# Editing a nanobody against a lipocalin-like protein

The site considered here, on a lipocalin-like domain-containing protein from Simonsiella muelleri, mixes hydrophobic side chains with acidic ones. A binder must bury nonpolar surface without stranding charges away from water. Every structure below, and every gain, loss or tie, is a computed estimate rather than a measurement.

Target sequence: MVKNFTLLTLFSVLLTACGTPSTSSSNTPKNTRLTESHFLGKWLITEGSTPACQEITTFLPNRTWIISSNKSRTAGIWSFNDKTQKLTMQFTSSNLQANCEGDKLDANDFNQIKGIDAVHAVRVTPQGLFVETLDANGKPNNDSYHLQKLP

Starting nanobody: QVQLVESGGGLVQAGGSLRLSCAASRRLTSNWELAWFRQAPGKEREFVAKISGSGGSTTYGDSVKGRFTISRDNAEYLVYLQMDSLKPEDTAVYYCAARYTGPVLAPYIPYSYWGQGTQVTVSS

Numbering is sequential along each chain, not by an antibody scheme. Edits are made to the nanobody, and each design is built on and compared with the best so far, called the reference.

## Design 1: N31R

N31 lies in CDR1 and has no assignable contacts, since the starting nanobody lacks a reliable pose. Following N31R, predicted binding is enhanced. R31 rests against target D103, and its positive charge plausibly suits this acidic loop, although no salt bridge appears. This design becomes the reference.

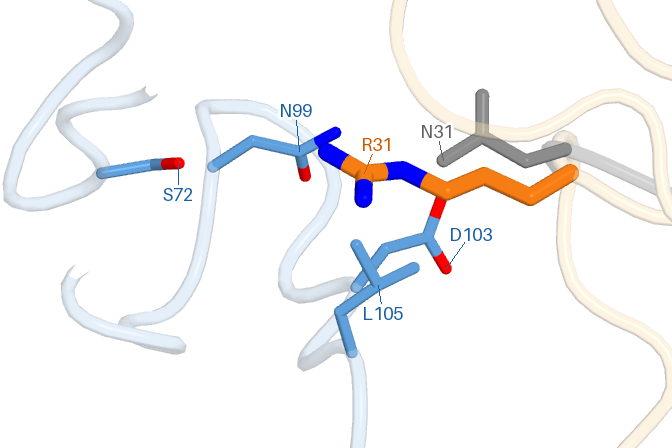
N31R near target N99, D103 and L105, with the old side chain gray, the new one orange and target residues blue. In every panel, a dashed line is a polar contact in that particular model; the text counts only contacts that most of the models share.

## Design 2: R31S, V104T, L105A

R31 touches target D103. In CDR3, V104 meets target I45, E55 and Y145, while L105 contacts target M89, H120 and Y145. With these edits, the modelled binder appears to bind less tightly. No dependable pose remains. Losing either the charge or the hydrophobic bulk could be responsible, and the edits are dropped.

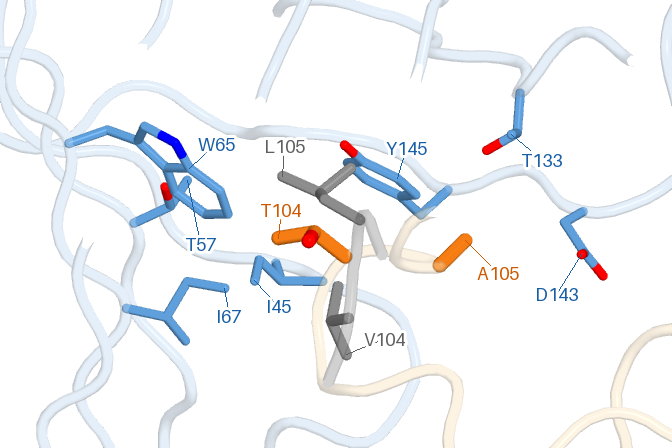
V104T and L105A among target I45, T57, W65, I67 and Y145.

## Design 3: R26Y

R26, in CDR1, forms salt bridges with target D106 and D109. Given R26Y, the binder is expected to bind worse. Its placement becomes uncertain, perhaps because neutral tyrosine cannot complement two carboxylates. R26 stays.

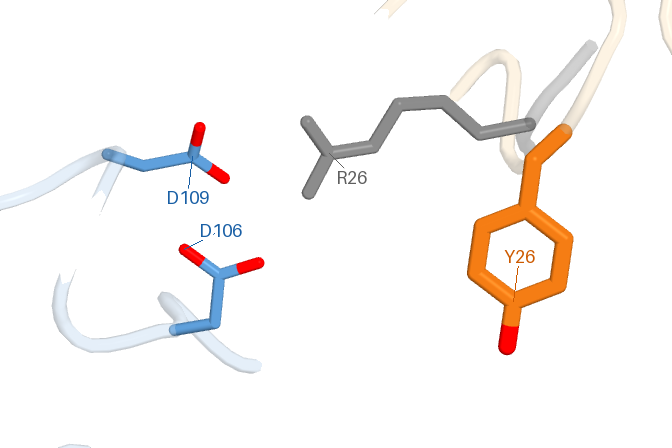
R26Y beside target D106 and D109.

## Design 4: I109F

I109, in CDR3, leans on I113 in a target helix. The computed result for I109F is approximate parity with the reference. F109 meets target Q112 instead, and binder Y100 picks up target D103. The ring seems only to trade one contact for another, and it is not adopted.

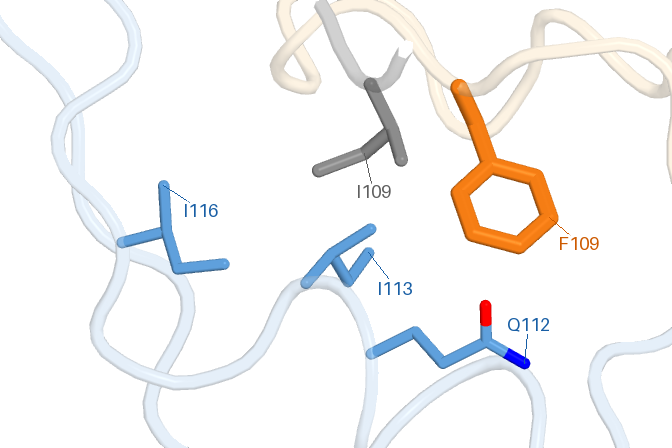
I109F beside target Q112, I113 and I116.

## Design 5: T29V, R99P, A106L

T29, in CDR1, hydrogen-bonds to target D103. In CDR3, R99 pairs with target D143 and A106 touches target F91. Predicted affinity for this variant falls sharply, and no pose is well defined. Valine lacks the hydroxyl, proline removes a charge and constrains the backbone, and leucine needs more room. Any of these could contribute, and none is kept.

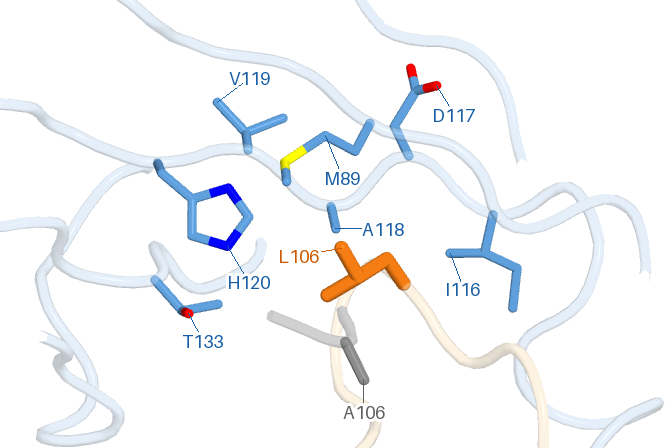
A106L near target M89, I116, A118 and H120.

## Design 6: T29S, S52R, I109V

T29 bonds to target D103, I109 touches target I113, and S52 in CDR2 has no lasting partner. Following these edits, predicted binding is enhanced. S29 preserves the hydrogen bond, while V109 only grazes the target. R52 forms a salt bridge with target D143 and a hydrogen bond to Y145. Binder W32 also gains target D109, and the binder's L105 backbone bonds to target Y145.

The new charge pair is a plausible cause, though it is not tested alone. This design becomes the reference.

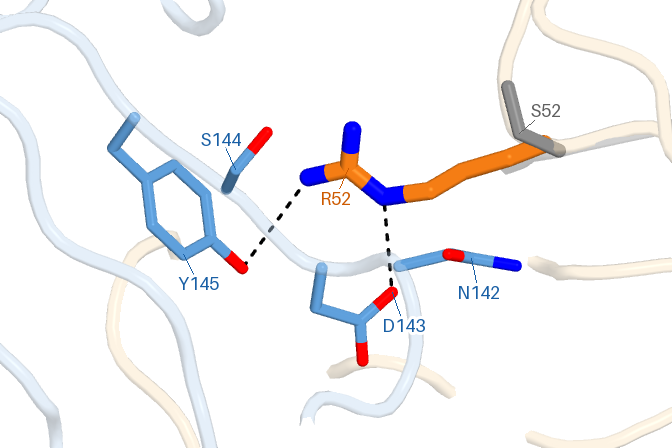
S52R beside target N142, D143, S144 and Y145.

## Design 7: L105F

Binder L105 sits in a pocket formed by target T57, M89, H120, V131 and Y145, with backbone hydrogen bonds to H120 and Y145. With L105F, the modelled binder appears to bind about as tightly. The ring reaches further, to target I45, W65 and L147, but the backbone bond to Y145 disappears. These changes may cancel, and leucine stays.

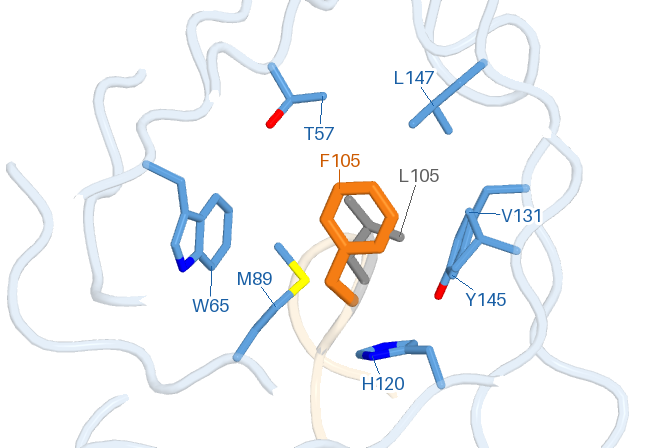
L105F among target W65, M89, H120, Y145 and L147.

## Design 8: R27L, S29D, P107D, S112R

In CDR1, R27 brushes target E101 and S29 bonds to target D103. In CDR3, P107 lies against target F91, I113, I116 and A118, and S112 bonds to target Q112. Given these edits, the binder is expected to bind far worse. It has no reliable pose. One new carboxylate would face an acid and the other a nonpolar patch, both likely costs, though the four edits cannot be separated. All are discarded.

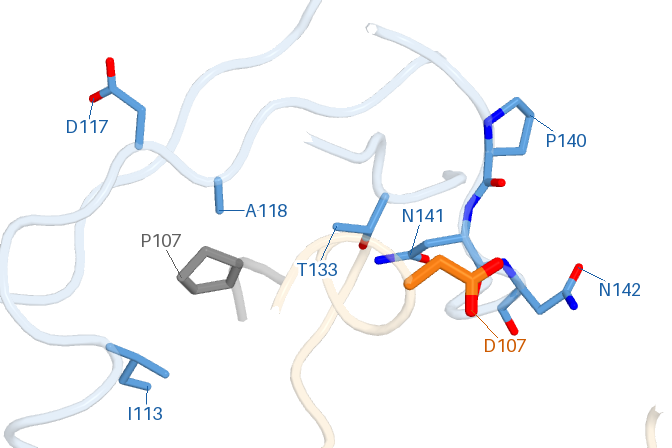
P107D near target I113, D117, A118 and T133.

## Design 9: R26K

In the current reference, R26 pairs with target D109. The computed result for R26K is near parity. Lysine holds no persistent contact, so that salt bridge seems dispensable. Taken with the earlier R26Y, this suggests that positive charge matters more than exact pairing. The reference is unchanged.

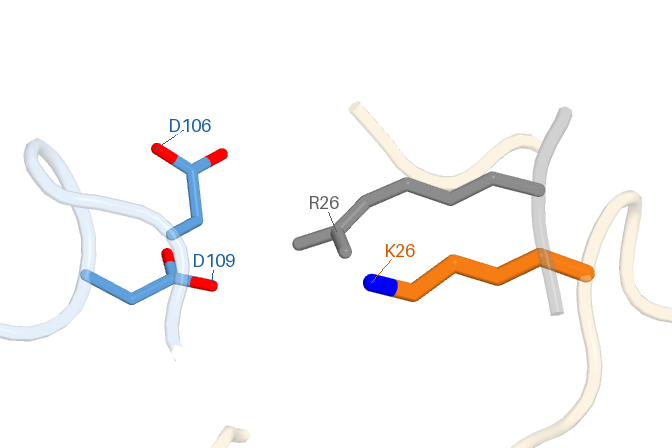
R26K near target D106 and D109.

## Design 10: G102L, V104F, L105Q, A106P

In CDR3, G102 grazes target I113, V104 touches target I45, E55, I67 and Y145, L105 occupies the pocket, and A106 meets target F91. Predicted affinity for this variant goes up.

The pose shifts. F104 takes over the pocket, reaching target W65 and L147 and bonding through its backbone to Y145, while Q105 makes only glancing contacts. L102 covers target F91, L105 and I113, and P106 meets target I113, I116 and A118. Binder S29 and R31 gain hydrogen bonds, although R99 loses its salt bridge to target D143.

Glutamine is probably tolerated because its neighbor now fills the pocket. The credit belongs to the whole set, and this design becomes the reference.

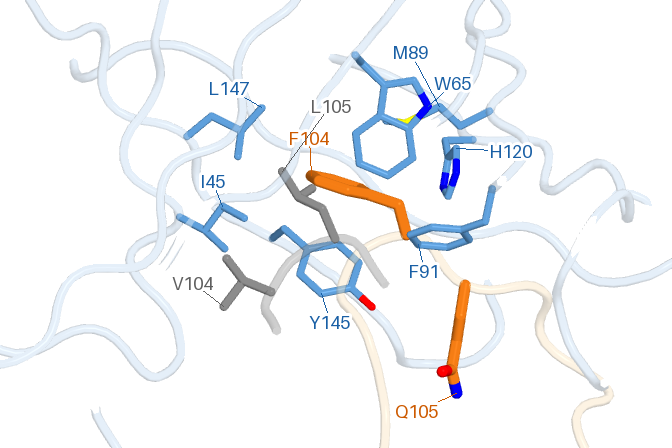
V104F and L105Q with target I45, W65, M89, F91, H120 and Y145.

## Design 11: G55D

G55, in CDR2, makes no consistent contact. Following G55D, predicted binding is enhanced. D55 lies against target E47, a meeting of two acids that does not explain the gain. However, binder R52 gains a hydrogen bond to the target's S144 backbone, and binder S54 forms a backbone-to-backbone bond with target G48. Replacing flexible glycine may settle the loop. This design becomes the reference.

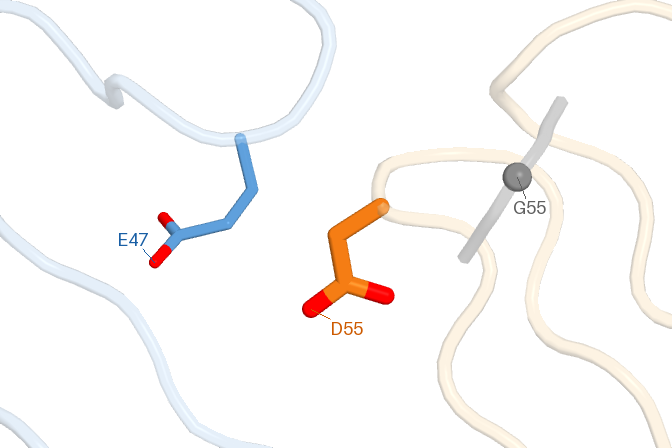
G55D beside target E47.

## Design 12: R52S, P106S, P110E

R52 pairs with target D143 and bonds to the backbone of N142 and S144. P106 covers target I113, I116 and A118, while P110, also in CDR3, brushes target Q112. With these edits, the modelled binder appears to bind far less tightly.

S52 scarcely reaches target D143, S106 keeps only target I116, and E110 still just brushes target Q112. Lost polar bonds, reduced packing and the removal of two stiffening prolines may all contribute. The edits are dropped.

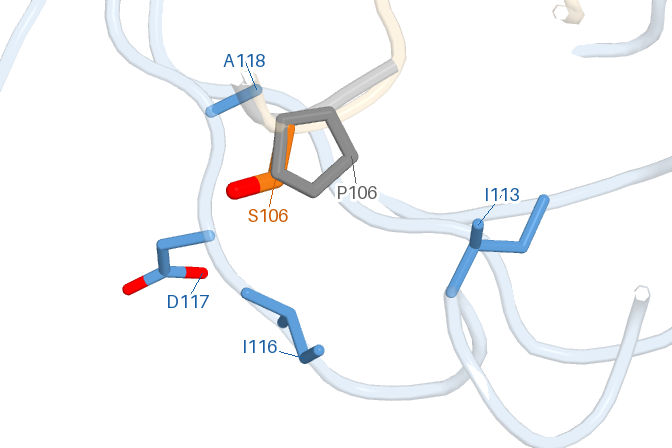
P106S beside target I113, I116, D117 and A118.

## Design 13: W32Y

W32, in CDR1, now only skims target D103. Given W32Y, the binder is expected to bind much as before. Tyrosine makes the same faint contact, suggesting that either ring serves at this edge of the interface. W32 stays.

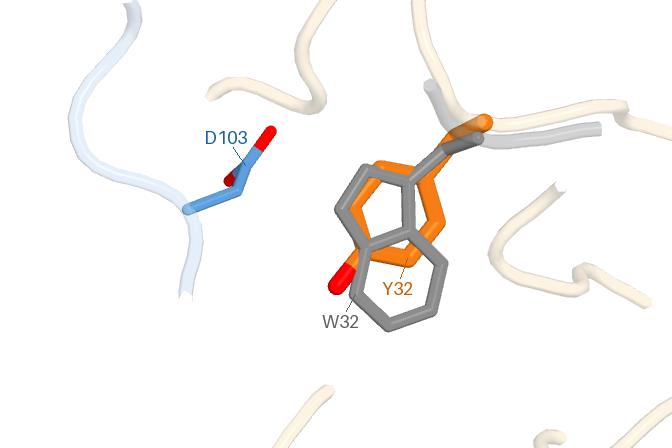
W32Y near target D103.

## Design 14: S29T, R52S, P106A, V109L

S29 contacts target E101 and D103, and R52 holds the target loop around D143. P106 covers target I113, I116 and A118, and V109 touches target I113. The computed result for this variant is a loss relative to the reference.

T29 keeps its bond to target D103, and L109 still meets target I113. S52, however, offers only a hydrogen bond to target D143, A106 touches only target A118, and binder S54 loses its bond to target G48. Positions 52 and 106 are the likelier causes, as in design 12, but neither is isolated. The reference stands.

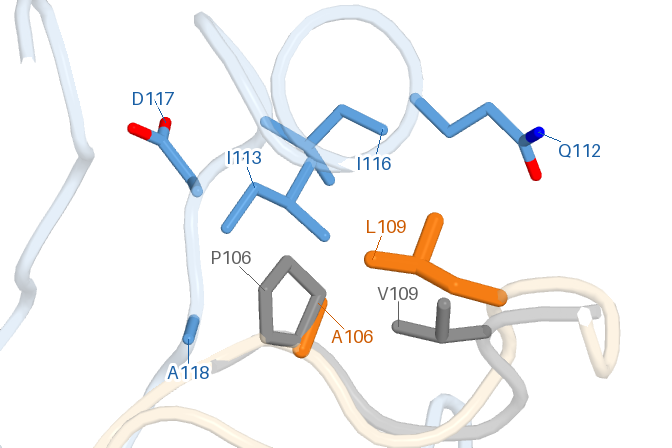
P106A and V109L near target Q112, I113, I116 and A118.

## Design 15: P107R

P107 now lightly contacts target T133, L134, D135 and N141. Predicted affinity for P107R goes down. Arginine bonds to the backbone of target Q112, but binder F104 loses its backbone bonds to target H120 and Y145. Proline probably holds CDR3 in a shape that seats F104, and it is retained.

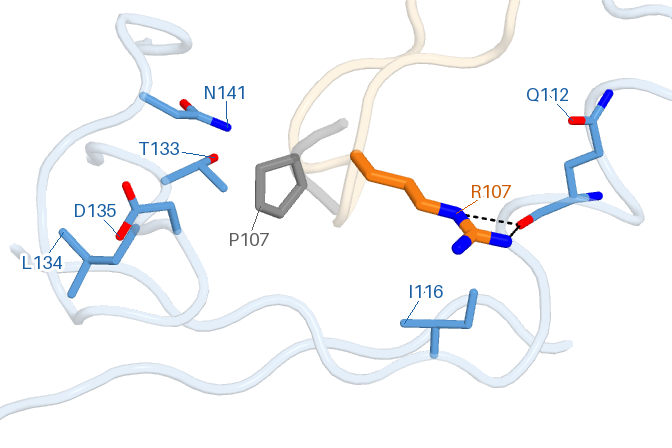
P107R near target Q112, T133, D135 and N141.

## What the target asks of a binder

The best is design 11, which carries T29S, N31R, S52R, G55D, G102L, V104F, L105Q, A106P and I109V. It is predicted to bind far better than the start, with moderate confidence in its modelled interface.

Final nanobody: QVQLVESGGGLVQAGGSLRLSCAASRRLSSRWELAWFRQAPGKEREFVAKIRGSDGSTTYGDSVKGRFTISRDNAEYLVYLQMDSLKPEDTAVYYCAARYTLPFQPPYVPYSYWGQGTQVTVSS

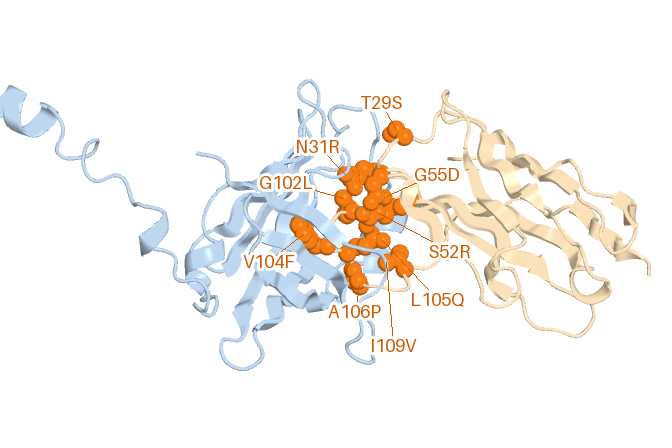
The final complex, with the target pale blue, the binder pale orange and side chains that differ from the start as orange spheres.

The predictions favor a large hydrophobic side chain in the pocket lined by target W65, M89, V131, Y145 and L147. Binder F104 supplies it, secured by backbone hydrogen bonds to target H120 and Y145. Binder L102, P103 and P106 extend the nonpolar contact, and P107 appears to support the loop's shape.

Around this core, they favor positive charges and hydrogen-bond donors. In the final model, binder R26 pairs with target D103, R31 with target E55, and R52 with target D143, while a small hydroxyl side chain at binder position 29 bonds to target D103. Aspartate is preferred to glycine at binder position 55, possibly for loop shape. Binder positions 32 and 109 appear more forgiving.

The predictions discourage replacing binder R26 with tyrosine or P107 with arginine. On the weaker evidence of grouped edits, they also discourage giving up R52 and P106, leaving the pocket underfilled, or placing a carboxylate against target D103 or the nonpolar patch around target I113.